Side-chain replacements in a nanobody against ribosomal protein uS10

The target is small ribosomal subunit protein uS10 from Coprothermobacter proteolyticus.

Target sequence: MSAQRIRIKLRSYDHRLLDQSAKRIVEVAKRTGAKVAGPIPLPTDRRVYCVTRSPHIDKDSREHFEIKMHKRLIDIIDPTQETVSNLMSLELPAGVDIHLKL

Starting nanobody, numbered sequentially along the chain: EVQLVESGGRLVRTGGSLRLSCAASGRDLGDYLTGWFRQAPGKEREVVAAILVFLGVMWHADFVKGRFTISRDNAKNTVYLQMNSLKPEDTAVYYCAASHNILPRREYDYWGQGTQVTVSS

All structures and binding outcomes described here are computed, not measured.

What happens when the starting nanobody takes G30I in CDR1 and L52T in CDR2? G30 only grazes target L102, while L52 rests against V84 on a target helix.

Prediction: The pair is computed to be strongly unfavorable, with no reliable binding pose. The shorter, more polar threonine may suit V84 poorly, though replacing the flexible glycine could also matter.

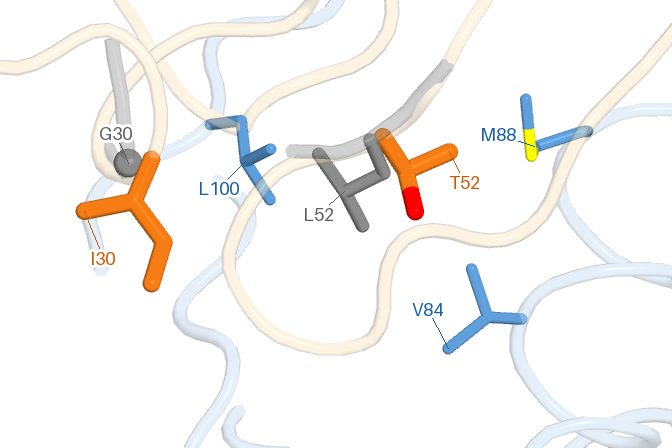
L52T and G30I laid onto the earlier design's pose, with old side chains gray, new ones orange, and target V84, M88 and L100 blue. In every panel, a dashed line is a polar contact in that particular model; the text goes by what most predictions agree on, which may be fewer bonds.

How does H100L in CDR3 fare? The histidine lies against target H99, and its backbone hydrogen-bonds to that of target L100, on a strand.

Prediction: It comes out behind the starting design. The backbone bond survives, but the H99 contact goes, as does the hydrogen bond from binder L55 to target Q81. Binder L52 and I102 gain contacts with target L100 and I98, respectively. A flat ring probably suits H99 better than a branched chain.

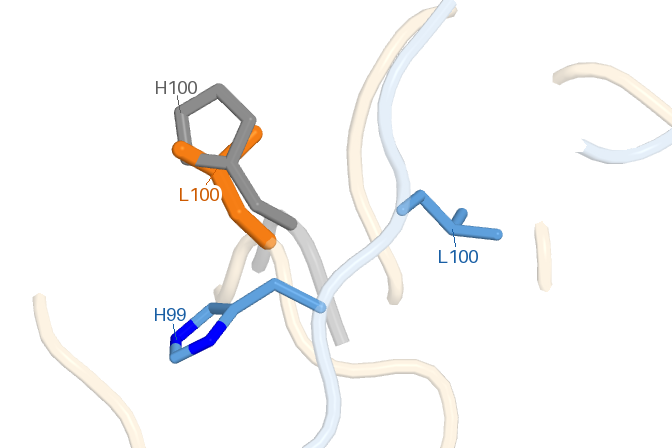
H100L beside target H99 and L100.

What about L55I with V57P, both in CDR2? L55 touches target V84 and makes a backbone hydrogen bond to Q81, while V57 sits against the target's helical Q81, V84, S85 and M88.

Prediction: This design is expected to reduce affinity sharply and cannot be placed with confidence. Proline may distort the backbone, and isoleucine's branch near the main chain may fit poorly.

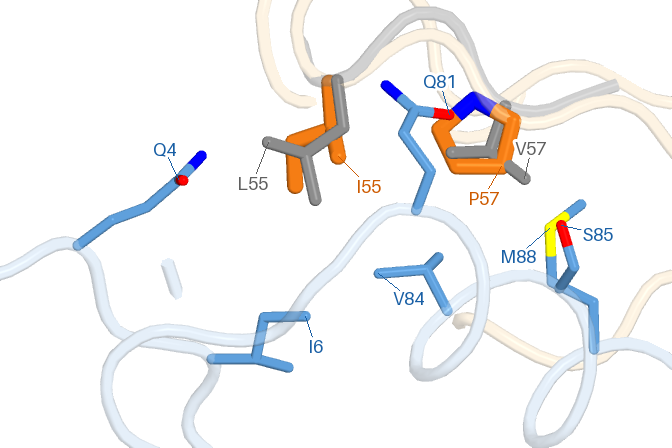
L55I and V57P with target Q81, V84, S85 and M88.

What do L52M and H100Y do together? L52 contacts target V84, and H100 meets target H99 and the backbone of target L100.

Prediction: They are computed to be favorable, giving the best design so far. M52 reaches target M88 and L100 as well as V84, and Y100 keeps both of histidine's interactions. Binder L103 gains target L90, while binder N101 loses its hydrogen bond to the target's I98 backbone. Flexible methionine may fill the hydrophobic surface better while tyrosine preserves a ring beside H99, but neither can be credited alone.

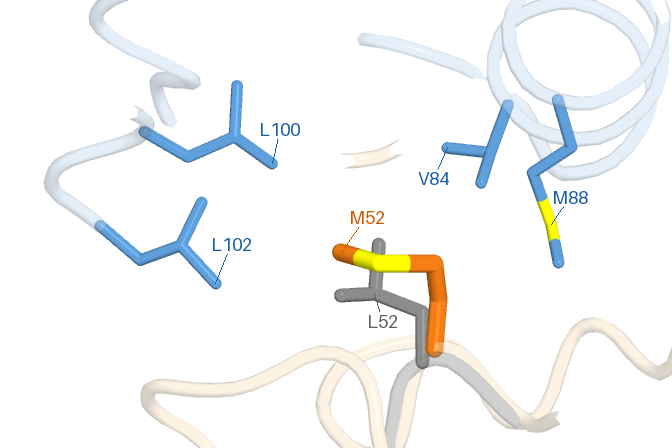
L52M among target V84, M88, L100 and L102.

With M52 and Y100 carried forward, what follows from D31Y in CDR1 and F54S in CDR2? D31 brushes target L102, and F54 lies against target Q4, I6 and L102.

Prediction: The design comes out behind. Y31 remains marginal, and S54 hardly reaches Q4 and L102. Target M88 loses binder M52 and meets binder W59 instead. Trading a large nonpolar ring for a small polar group is a plausible cause.

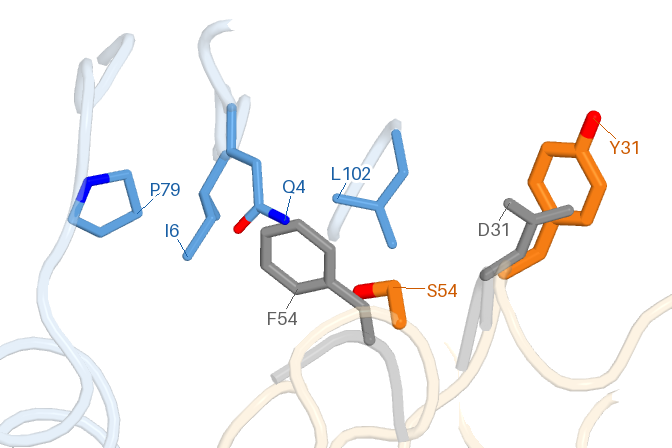
F54S and D31Y near target Q4, I6, P79 and L102.

What if CDR3 takes Y100A and N101G? Y100 lies against target H99 and bonds to the target's L100 backbone, and N101 touches target I98.

Prediction: A large loss of affinity is expected, and no dependable pose emerges. Trimming both side chains probably removes packing against the target strand and loosens the loop.

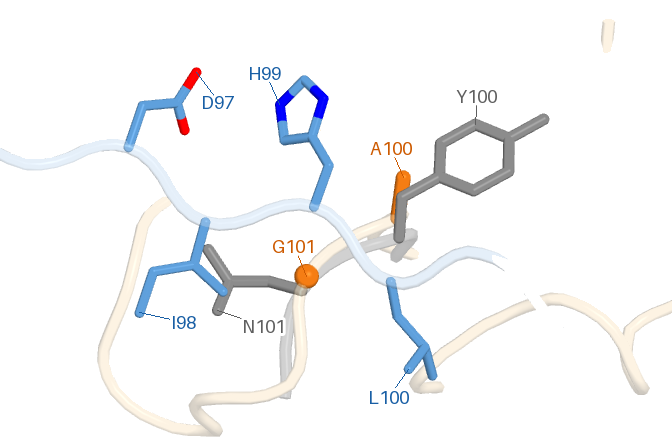
Y100A and N101G along target D97, I98, H99 and L100.

How does S99G affect the design? This CDR3 serine has no consistent contact with the target.

Prediction: It comes out ahead and joins the best design so far. Glycine makes no steady contact either, and binder L103 loses target M88, so the contacts do not explain the gain. Extra backbone freedom may help the loop settle.

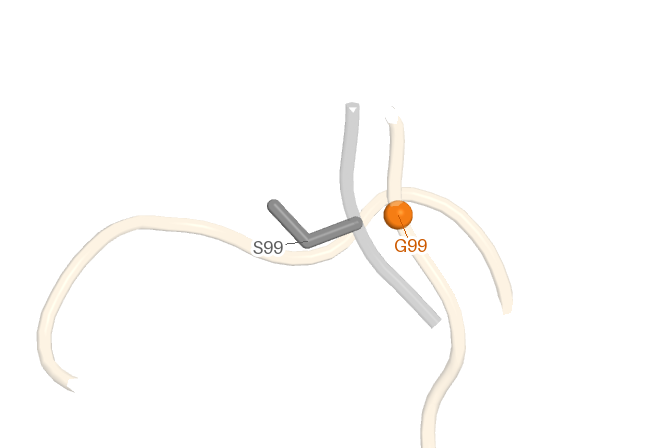
S99G, with no target residue close enough to draw.

What does L55F do in this background? The CDR2 leucine touches target Q81 and V84, with a backbone hydrogen bond to Q81.

Prediction: The replacement is expected to enhance affinity and is kept. F55 retains the hydrogen bond and V84 while reaching target I6, P79 and L102. Binder F54 gives up I6, and binder I102 gains target V84 and M88. The larger ring seems to span a hydrophobic patch that leucine only partly covers.

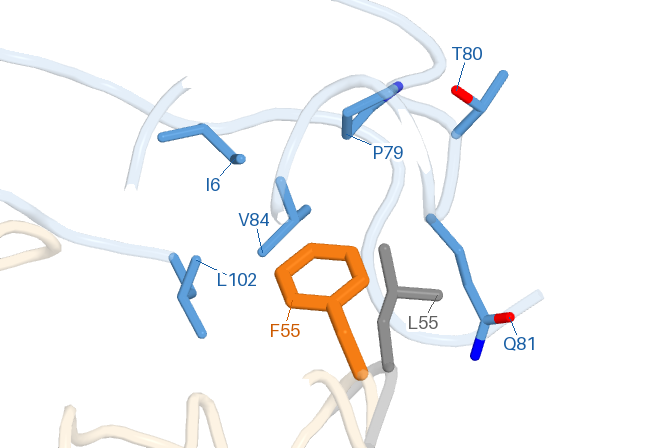
L55F among target I6, P79, Q81, V84 and L102.

What comes of F54V with N101V? In the best design so far, F54 rests on target L102, and N101 only skims target I98 and L100.

Prediction: This design falls far behind. Both valines make only glancing contact, and binder I102 loses target V84 and M88. Valine may be too short at 54, and its branching at 101 may shift the neighboring I102.

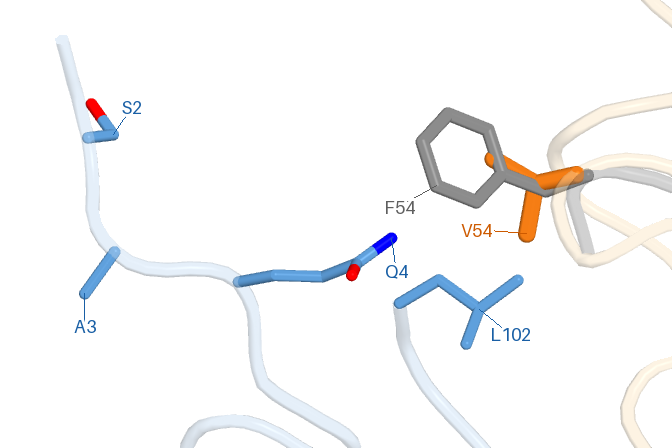
F54V near target Q4 and L102.

How do I51F and V57F fare in CDR2? I51 scarcely reaches target M88, whereas V57 nestles against target Q81, V84, S85 and M88.

Prediction: They are computed to be highly unfavorable, leaving the binding pose uncertain. A ring at 57 may crowd the helix, and one at 51 may disturb the nanobody's own packing.

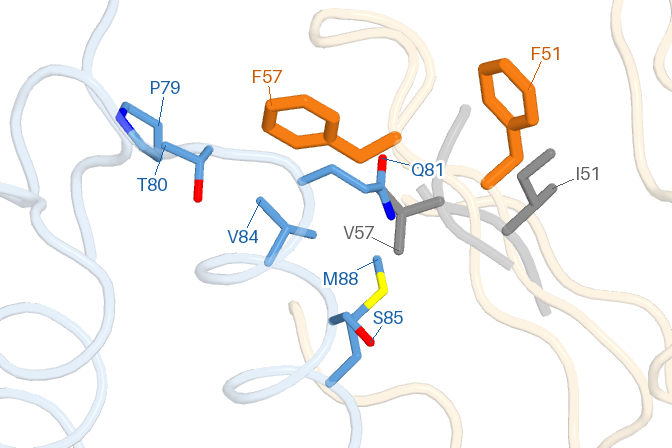
V57F and I51F with target Q81, V84, S85 and M88.

What about I51L with N101D? Both original residues are peripheral, I51 near target M88 and N101 near target I98 and L100.

Prediction: Affinity is expected to drop steeply, and no trustworthy pose is found. The sparse original contacts do not explain this. A negative charge beside hydrophobic residues may be costly, or either replacement may alter loop shape.

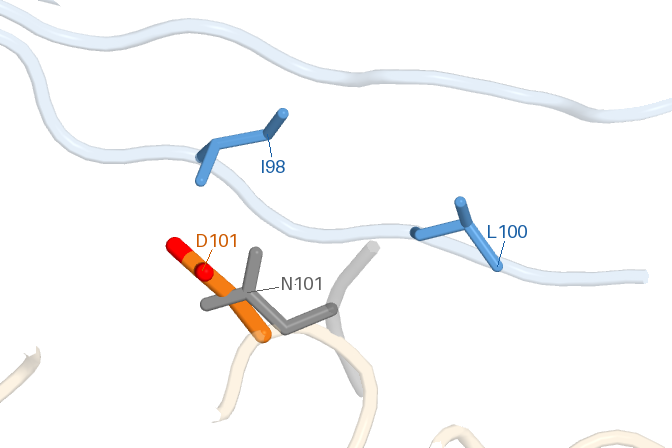
N101D laid onto the earlier design's pose, beside target I98 and L100.

What happens with N101R and R106S in CDR3? N101 lightly touches the target strand, while R106 hydrogen-bonds to the backbone of target loop residues L92, P93 and V96.

Prediction: The pair comes out far behind. S106 has no lasting contact, and R101 merely brushes target D97 through L100. Binder I102 loses target V84, and binder L103 loses target I98. Arginine's long reach and multiple hydrogen-bond donors likely suit the loop's carbonyls, a role that R101 does not take over.

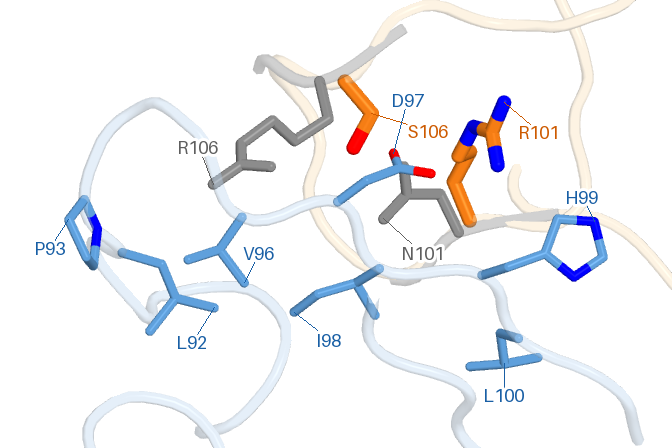
R106S and N101R with target L92, P93, V96 and I98.

How does V57I combine with R106T? V57 contacts the target helix, and R106 bonds to the target loop's backbone.

Prediction: The combination is computed to be very unfavorable. I57 keeps valine's partners, but T106 has no steady contact, and binder F55 loses its hydrogen bond to target Q81. Losing arginine is the likelier cause, although the bulkier I57 may contribute.

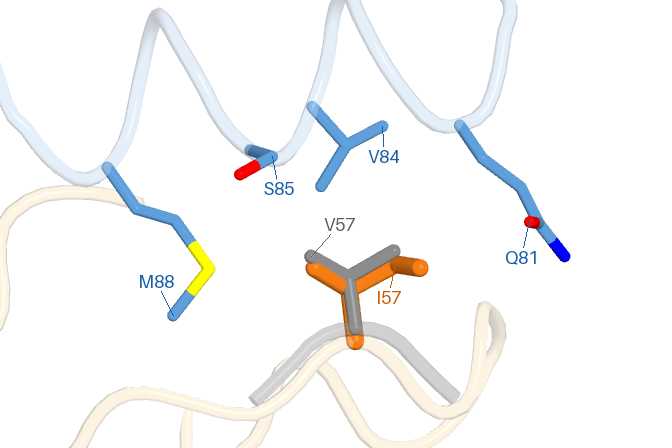
V57I against target Q81, V84, S85 and M88.

What follows from F55L with Y100G? F55 covers target I6, P79, V84 and L102 and bonds to Q81, while Y100 meets target H99 and the L100 backbone.

Prediction: The design is expected to reduce affinity greatly and has no convincing pose. Leucine has already ranked below phenylalanine at 55, and glycine at 100 probably adds to the cost by removing the ring and loosening the backbone.

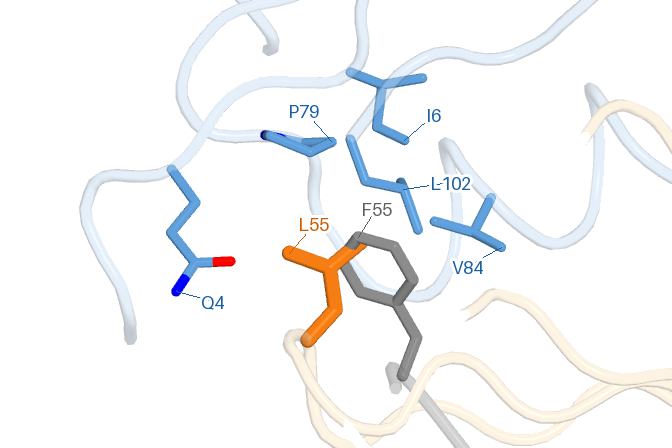
F55L near target I6, P79, V84 and L102.

What does D31Y do alone? The CDR1 aspartate makes only faint contact with target L102.

Prediction: It comes out about level with the best design so far and is not kept. Y31 touches target M1 without evident benefit. This suggests that F54S accounts for the loss when the two are paired.

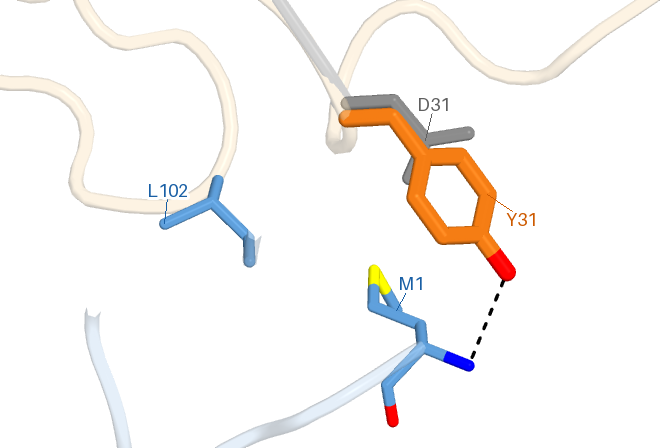
D31Y with target M1 and L102.

What about M52Y with R106V? M52 now lies against target V84, M88 and L102, and R106 bonds to the backbone of target L92, P93 and V96.

Prediction: The design trails by a wide margin, with no reliable placement. Valine's side chain cannot donate hydrogen bonds, and tyrosine may be too bulky and rigid for methionine's space.

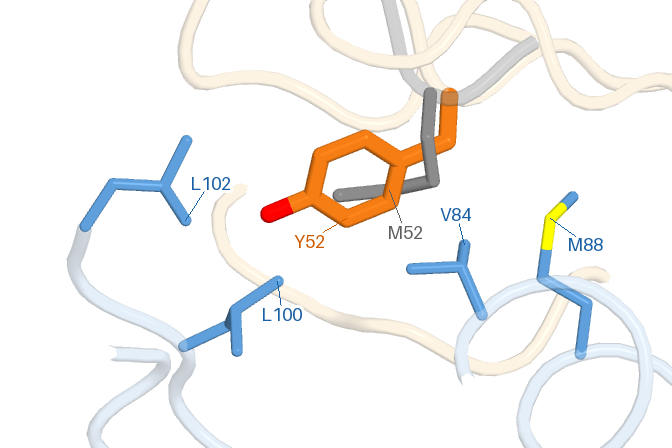
M52Y among target V84, M88, L100 and L102.

How does F54M fare? The CDR2 phenylalanine leans on target L102.

Prediction: It is computed to be roughly neutral, and F54 stays. Methionine keeps the L102 contact, suggesting that a sizable nonpolar side chain suffices here.

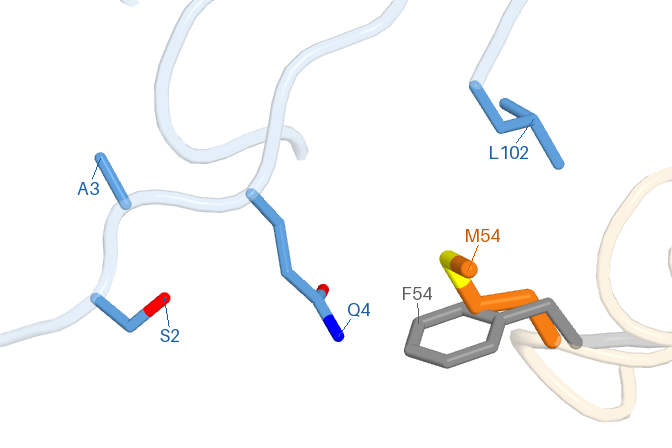
F54M beside target Q4 and L102.

The best design overall carries L52M, L55F, S99G and H100Y, and comes out far ahead of the start in the prediction, with a confidently modelled interface.

Final sequence: EVQLVESGGRLVRTGGSLRLSCAASGRDLGDYLTGWFRQAPGKEREVVAAIMVFFGVMWHADFVKGRFTISRDNAKNTVYLQMNSLKPEDTAVYYCAAGYNILPRREYDYWGQGTQVTVSS

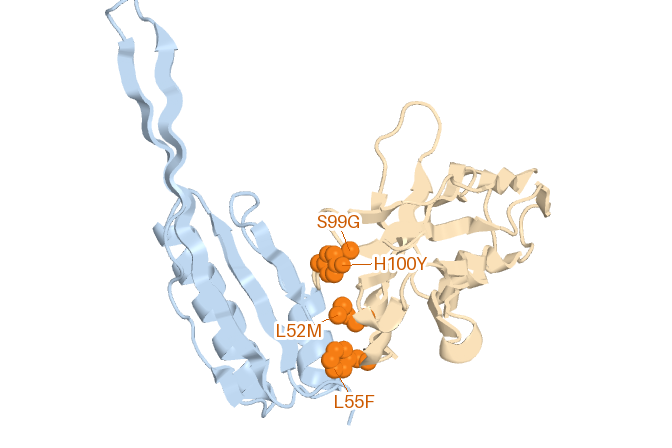
The final complex, with the target pale blue, the binder pale orange and side chains that differ from the start as orange spheres.

What does this target want from a binder? The predictions favor hydrophobic coverage around target V84 and M88. In CDR2, that means phenylalanine at 55, a large nonpolar residue at 54 and compact valine at 57. Methionine at 52 is favored together with tyrosine at CDR3 position 100, which lays a ring against target H99 and pairs its backbone with the strand. Elsewhere in CDR3, glycine is preferred to serine at 99, binder I102, L103 and P104 extend the nonpolar surface, and R106 holds the target loop through hydrogen bonds.

The predictions disfavor designs that lose the arginine at 106 or the ring at 100, shrink 54, put threonine or tyrosine at 52, or put proline or phenylalanine at 57. Designs replacing binder I51 or N101 also rank poorly. Most of these cautions come from paired replacements, so each position's share remains uncertain.